Tuning an antibody against a winged helix protein

The target was a winged helix DNA-binding domain-containing protein from the TACK group of archaea, possibly a single domain of a larger protein. The site considered here spanned helices, strands and connecting loops, where hydrophobic side chains lay among lysines and acidic residues.

Target sequence: MAKNASSALEMERLNPELMNAKRFLIATTLYLFGPKTEAELVKALSISWGDLDSNLRRLREKGYVEEKKVFTSLGPRTVVKLTDRGVQEYAKLVEELKKVLSHISSGEKLS

Starting antibody Fv: VH: QVQLVQSGAEVKKPGASVKVSCKAFGYTFIFYAIHWVRQAPGQGLEWVGWIDPDTGKTNYAQKFQGRVTMTRDTSISTAYMELSRLRSDDTAVYYCARSTTPMNGFSIWGQGTMVTVSS VL: DIQMTQSPSSVSASVGDRVTIACRASESVILLFNWYQQRPGKAPQLLIYAAFILGSGVPSRFSGSGSGTDFTLTINSLQPEDFATYYCQQGYSQTRTFGGGTKLEIK

Here is the predicted structure of the unmutated complex.
Amino acid sequence: MAKNASSALEMERLNPELMNAKRFLIATTLYLFGPKTEAELVKALSISWGDLDSNLRRLREKGYVEEKKVFTSLGPRTVVKLTDRGVQEYAKLVEELKKVLSHISSGEKLS
Amino acid sequence: QVQLVQSGAEVKKPGASVKVSCKAFGYTFIFYAIHWVRQAPGQGLEWVGWIDPDTGKTNYAQKFQGRVTMTRDTSISTAYMELSRLRSDDTAVYYCARSTTPMNGFSIWGQGTMVTVSS
Amino acid sequence: DIQMTQSPSSVSASVGDRVTIACRASESVILLFNWYQQRPGKAPQLLIYAAFILGSGVPSRFSGSGSGTDFTLTINSLQPEDFATYYCQQGYSQTRTFGGGTKLEIK
């Protein structure tokens, strides 16, 4: 309903880069479980390498993720993690989504 | 099996320095920041600072700027905190800690290192 | 540095009571906010992170709420083992800060 977007400001508060389904899932995975290799992300999210690469590039351009080359006993790996800015923007998005869901739940709770 | 093991208790005189170590086990050391938190006897928790083990970047609480230095040795998965020009009010248990998620919540804590500063 | 003001500084309650502890940040920390429990002589233990998510192994009688500047920890059915000091902590700024603590004494 128009009231559920009761201000254009609430909809504009939903970060458009993180509201993309694949980028949201990437960010959520990194927020909940910490740094992951690109291979781990491809596997966990069941996305193509091309999809991962393009979405990580978008997140990197906004400063939300960083990638690091690391050398392990099993060879070189590229690890992805949220930056401080990425953590803050993700947490801000979750806060705004909770407000939206609260409005929907309040309507359902009306007797 | 994730744990942080700290060096033993220290007794120091005013004006000296102390260096506390924190060795990480059971996870990839460079993926997570190490935070340092202290607690004077009978007092609350006080955040001292953090280090990114990958880059060596640090952030210190303003109160400790100029007196604290945090370093690490990635080859032995060990972080260090050095506090200089010690005063009696630096007497505290010093903890190292790691988060469960990036930049949030300290779910893994070392056992603490008692540092006593007395003349 | 973001100031964290915790209240009350101490509380006495009986087993089975509902206890509420408040924490206020001097500026918004959104949901980057944590609660810790510390028993005497022990290291702190993470109780709640992201304002409302229970730490590993934390009983469901604990809950957290709030966002922005005002946060609350609730214990719904106080148990003897809940005798401890509780600390809030913001994780928003690069310089973390803790609240002053709330000592929970069981009558």

H: and L: mark the antibody's heavy and light chains, each numbered sequentially, and residues without a prefix belong to the target. Every structure and effect on binding described here was computed, not measured. Each step was compared with the baseline, the best design up to that point. The starting antibody could not be placed reliably on the target.

Step 1 combined H:N104W in CDR-H3 with L:I30Y in CDR-L1 and was predicted to diminish binding. Both substitutions introduced large aromatic rings, but with no dependable pose before or after, neither could be singled out as the cause.

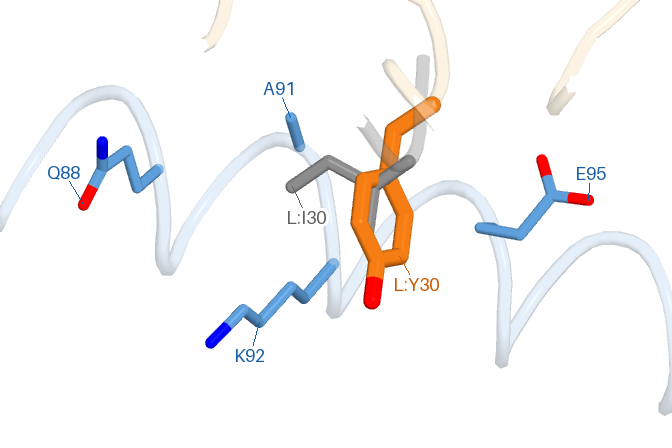
L:I30Y is shown with the old side chain in gray, the new one in orange, and target Gln88, Ala91, Lys92 and Glu95 in blue. The close-ups each come from a single predicted structure, whose polar contacts are dashed; the text counts only contacts that most of the models share.

Step 2, H:Y32I in CDR-H1, was computed to be unfavorable. An aromatic ring gave way to a branched aliphatic group, and the antibody's placement remained too uncertain to explain the result.

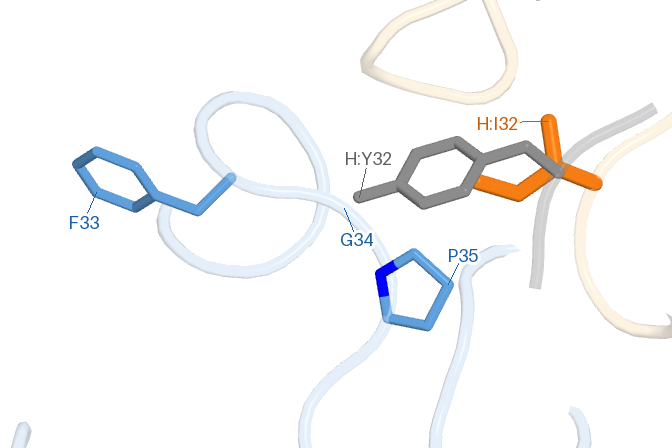
H:Y32I is shown with target Phe33, Gly34 and Pro35.

In step 3, H:T101L in CDR-H3 and L:I30L in CDR-L1 gave a predicted loss. The first replaced a small polar side chain with a larger hydrophobic one, and the second moved a branch point. There were no trustworthy contacts to interpret.

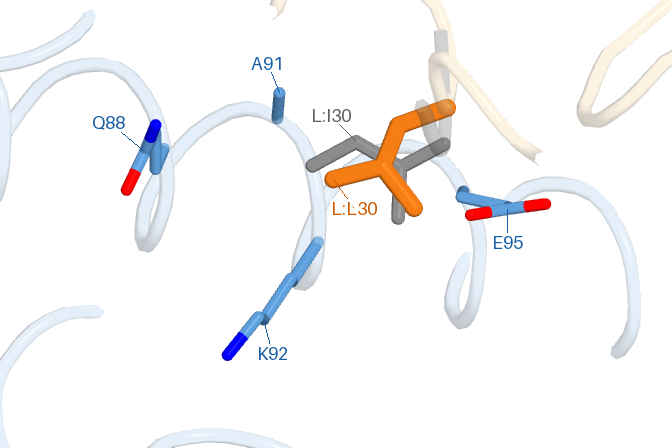
L:I30L appears with target Gln88, Ala91, Lys92 and Glu95.

Step 4 tried H:F31W in CDR-H1, which was predicted to be deleterious. Enlarging the ring left the pose unresolved, so the structural reason was unclear.

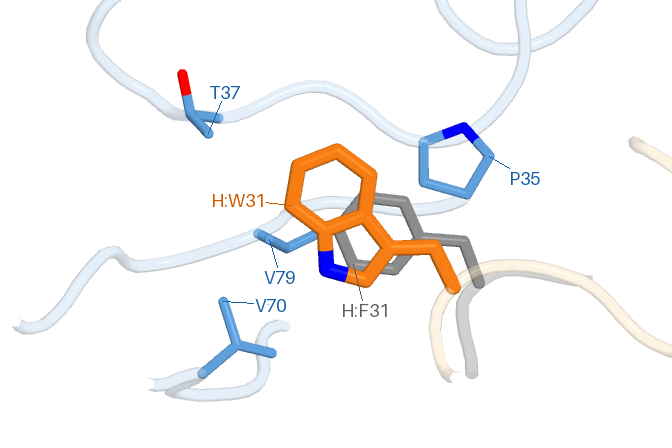
H:F31W is drawn with target Pro35, Thr37, Val70 and Val79.

Step 5 paired H:D52P in CDR-H2 with L:Y92W in CDR-L3 and was computed to be unfavorable. The pair removed a charge, constrained the backbone and added bulk, but no reliable complex showed which mattered. The starting design remained the baseline.

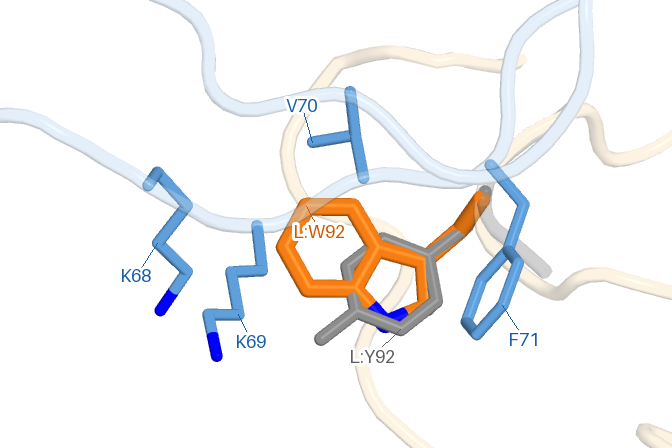
L:Y92W is shown with target Lys68, Lys69, Val70 and Phe71, with the old binder overlaid on the new pose.

Step 6, H:P102A in CDR-H3, was predicted to boost binding. The antibody now had a credible pose, in which H:Ala102 only grazed Leu82 and Val87. Such light contact suggested that the benefit came from freeing the backbone from proline's ring more than from new packing. This variant became the baseline.

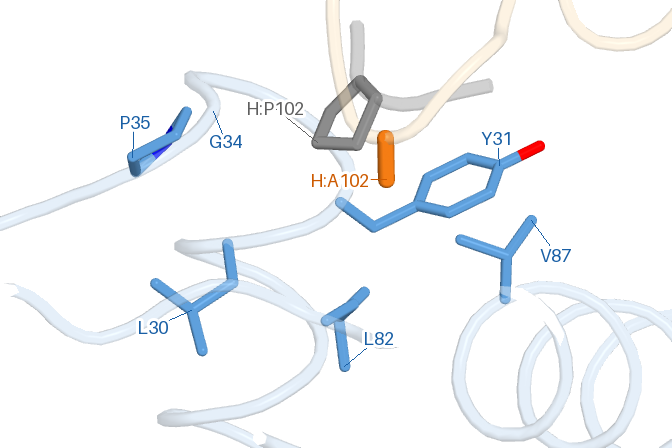
H:P102A appears with target Tyr31, Pro35, Leu82 and Val87.

At the same position, step 7 made H:A102M, a predicted loss. Alanine had sat lightly against Leu82 and Val87, whereas with methionine the pose became uncertain again. A long side chain may not have fitted there, and alanine was retained.

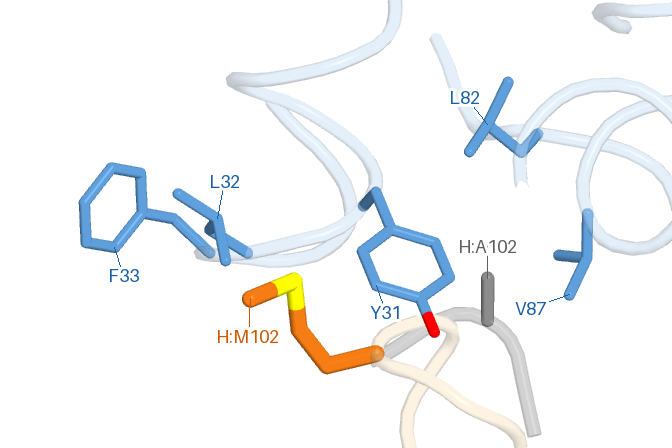
H:A102M is overlaid on the earlier design's pose, with target Tyr31, Leu32, Phe33, Leu82 and Val87.

Step 8 brought together H:F31L in CDR-H1 and H:M103K in CDR-H3, and was computed to be favorable. Like the phenylalanine before it, H:Leu31 rested against Pro35, Val70 and Val79 and made a backbone hydrogen bond to Lys81, but it also reached Lys68. H:Met103 had leaned on Asp84, while H:Lys103 had no consistent partner in this model. Leucine may have suited the patch better than a rigid ring, in keeping with the tryptophan result, although neither substitution was tested alone. Both were carried forward.

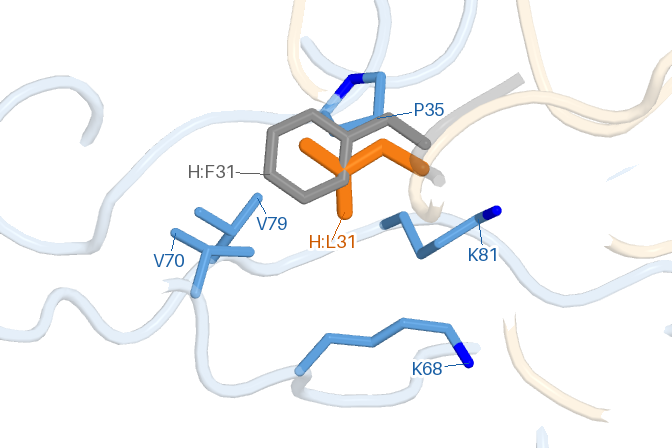
H:F31L is shown with target Pro35, Lys68, Val70, Val79 and Lys81.

Step 9 introduced H:A33Y in CDR-H1 and yielded a predicted gain. Alanine had made no lasting contact, and tyrosine only brushed Lys81 and Asp84. Elsewhere, H:Ala102 gained a backbone hydrogen bond to Asp84, while L:Leu32 left Val87 and L:Tyr92 lost its backbone hydrogen bond to Gln88. The ring may therefore have acted indirectly, by adjusting how CDR-H3 sat. It joined the baseline.

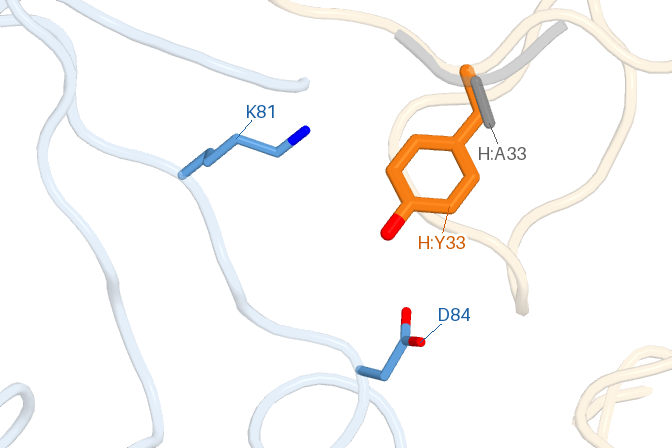
H:A33Y is drawn with target Lys81 and Asp84.

In step 10, H:A102P in CDR-H3 and L:F33L in CDR-L1 were predicted to diminish binding. Proline lay against Val87 but lacked alanine's backbone hydrogen bond to Asp84, and neither residue at L:33 steadily touched the target. The pose shifted: H:Thr101 moved from Val87 to Phe33 and Gly34, H:Lys103 lost the packing it had by then acquired with Asp84, L:Leu31 left Val94, and H:Asp52 approached the similarly charged Glu66. Proline, which has no backbone NH to donate, was the likelier cause given step 6. The pair was dropped.

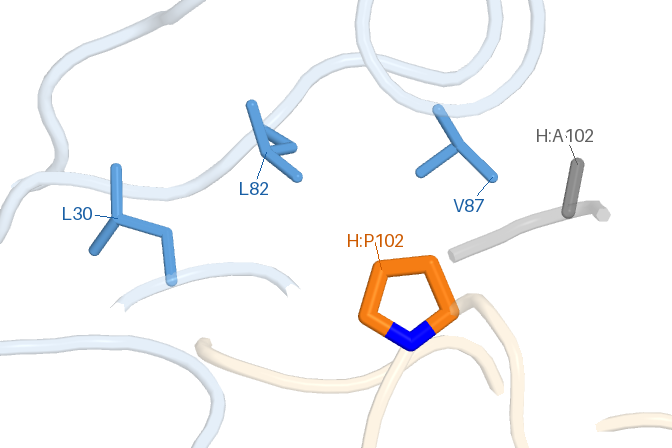
H:A102P appears with target Leu30, Leu82 and Val87, with the old binder overlaid on the new pose.

Step 11, L:L32N in CDR-L1, was predicted to be deleterious. Leucine had nestled against Ala91 on a target helix, whereas asparagine merely skimmed Tyr31, Val87 and Ala91. A polar amide was probably a poor match for this largely hydrophobic surface, and leucine stayed.

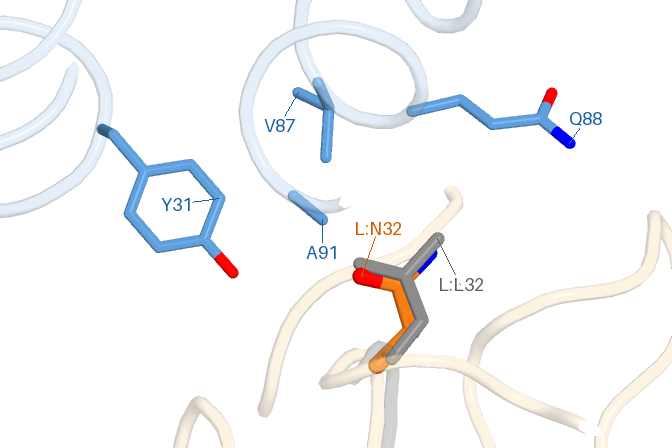
L:L32N is shown with target Tyr31, Val87, Gln88 and Ala91.

Next door, step 12 made L:L31P, which was computed to be unfavorable. Leucine had covered Val94 and Glu95, and proline kept Glu95 but traded Val94 for Ala91. New packing appeared between H:Ala102 and Tyr31 and between L:Leu32 and Val87. However, CDR-H3 lost its hydrogen bond and packing with Asp84, H:Thr101 left Val87, and H:Asp52 drew near Glu66. Constraining CDR-L1 apparently disturbed the heavy chain's fit as well, and the variant was set aside.

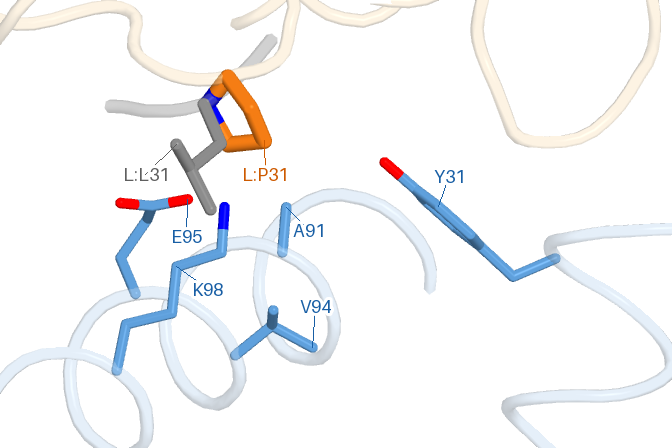
L:L31P is drawn with target Tyr31, Ala91, Val94, Glu95 and Lys98.

Step 13 tested H:D52E in CDR-H2 and was predicted to be neutral. Glutamate preserved aspartate's salt bridge with Lys68, but the longer side chain also brought its negative charge close to Glu66. That repulsion may have offset a new hydrogen bond between L:Gln94 and Asp84. The baseline kept aspartate.

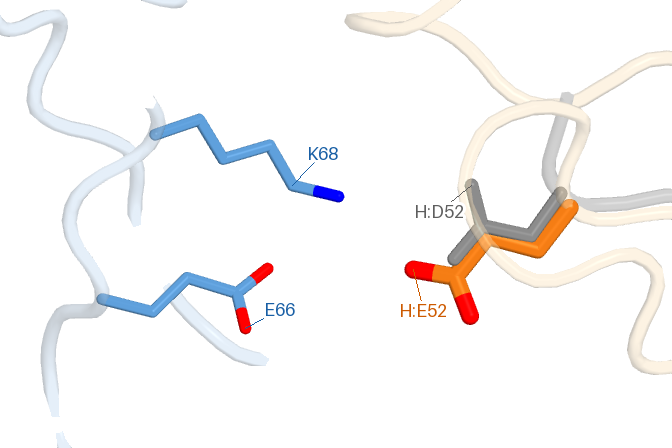
H:D52E appears with target Glu66 and Lys68.

Step 14 combined L:L32F in CDR-L1 with L:Y92F in CDR-L3, for a large predicted loss. L:Phe32 spread across Val87, Gln88 and Ala91, where leucine had engaged only Ala91. L:Phe92 retained just a trace of tyrosine's contact with Gln88, and the backbone hydrogen bond between H:Ala102 and Asp84 disappeared. Extra bulk against the helix, the missing hydroxyl or both could have been responsible. Neither substitution was kept.

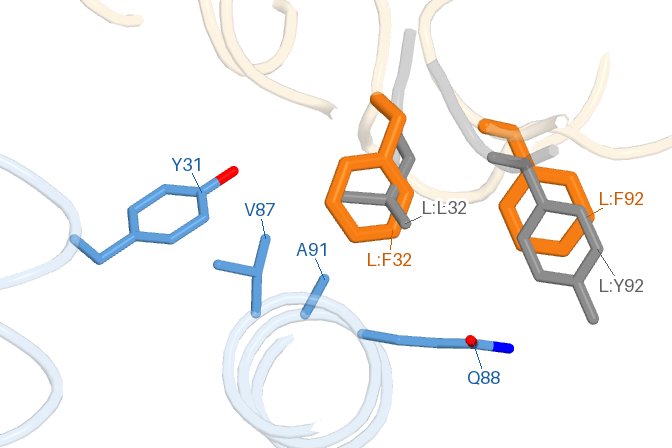
L:L32F and L:Y92F are shown with target Tyr31, Val87, Gln88 and Ala91.

In step 15, L:I30L on its own was predicted to diminish binding. Both isomers lay against Ala91, Lys92 and Glu95, so the differences showed up elsewhere. L:Leu32 regained Val87 and L:Tyr92 its backbone hydrogen bond to Gln88, but H:Thr101 lost Val87, L:Leu31 lost Glu95, and H:Ala102 lost its bond to Asp84. Isoleucine's branching close to the backbone may have helped seat the surrounding loops, and it remained in the baseline.

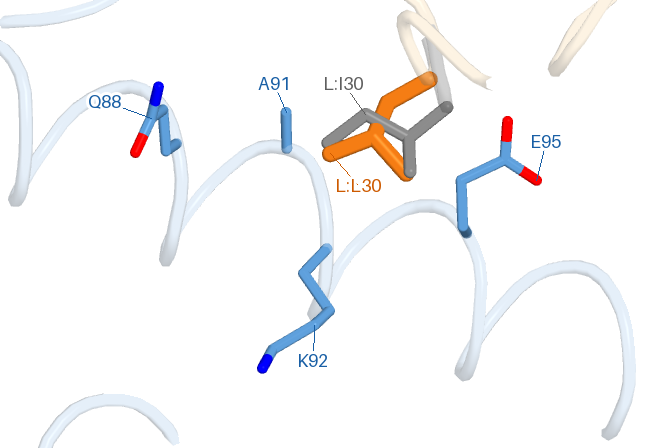
L:I30L is drawn with target Gln88, Ala91, Lys92 and Glu95.

Step 16 paired H:D52G in CDR-H2 with L:A50S in CDR-L2 and left predicted binding essentially unchanged. Glycine gave up the salt bridge to Lys68, while serine kept alanine's packing against Tyr31 and added a hydrogen bond to it. The effects may have cancelled, or both may have been small, since H:Asp54 also paired with Lys68 in the baseline. The pair was not adopted.

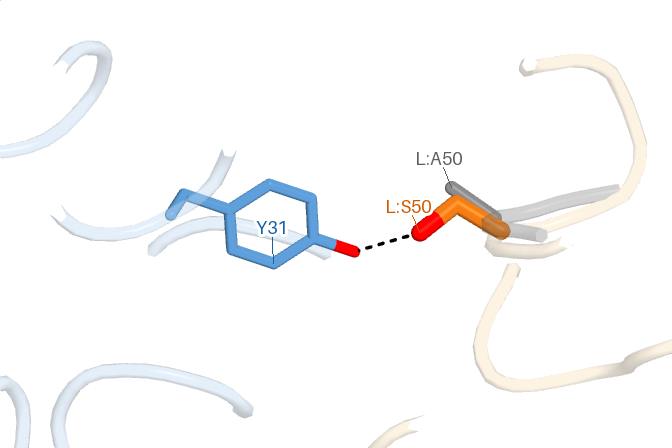
L:A50S appears with target Tyr31.

Step 17, H:T100A in CDR-H3, was predicted to be neutral. The backbone hydrogen bond to Lys81 survived, and L:Gln94 gained a hydrogen bond to Asp84. This position seemed to work through its main chain, with little need for threonine's hydroxyl. The baseline stayed as it was.

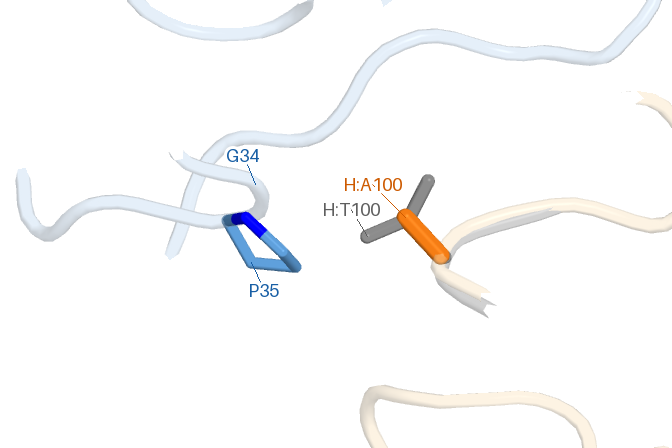
H:T100A is shown with target Gly34 and Pro35.

The best design overall came from step 9 and carried H:F31L, H:A33Y, H:P102A and H:M103K. It represented a large predicted gain over the start, although its interface was modelled with only moderate confidence.

Final antibody Fv: VH: QVQLVQSGAEVKKPGASVKVSCKAFGYTFILYYIHWVRQAPGQGLEWVGWIDPDTGKTNYAQKFQGRVTMTRDTSISTAYMELSRLRSDDTAVYYCARSTTAKNGFSIWGQGTMVTVSS VL: DIQMTQSPSSVSASVGDRVTIACRASESVILLFNWYQQRPGKAPQLLIYAAFILGSGVPSRFSGSGSGTDFTLTINSLQPEDFATYYCQQGYSQTRTFGGGTKLEIK

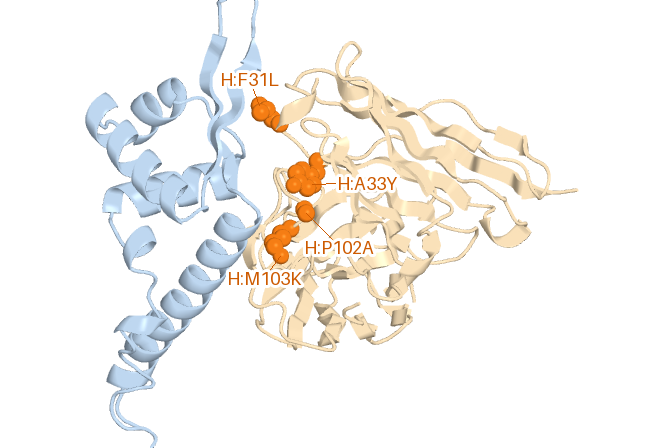
The whole complex is shown with the target in pale blue, the antibody in pale orange, and side chains that differ from the start as orange spheres.

On the heavy chain, the predictions favored aliphatic side chains against the target's strands and nearby loop, with H:Ile30 on Val70 and H:Leu31 on Pro35, Lys68 and Val79. They also favored tyrosines at H:32, beside Pro35, and at H:33. Acidic H:Asp52 and H:Asp54 met Lys68, though the former appeared replaceable. CDR-H3 made backbone hydrogen bonds to Lys81 and Asp84 and fared best with a small alanine at H:102, flanked by H:Thr101 on Val87 and H:Lys103 on Asp84 and Gln88.

On the light chain, the predictions favored medium-sized hydrophobic residues, L:Ile30, L:Leu31 and L:Leu32, along the helix from Ala91 to Glu95. These were supported by a small residue at L:50 against Tyr31, L:Phe52 on Val94 and Lys98, L:Tyr92 on Gln88, and framework L:Ser67 hydrogen bonding to Glu95. The models argued against proline at H:102 or L:31, methionine at H:102, tryptophan at H:31, leucine at L:30, asparagine at L:32 and, most strongly, phenylalanines at L:32 and L:92 together.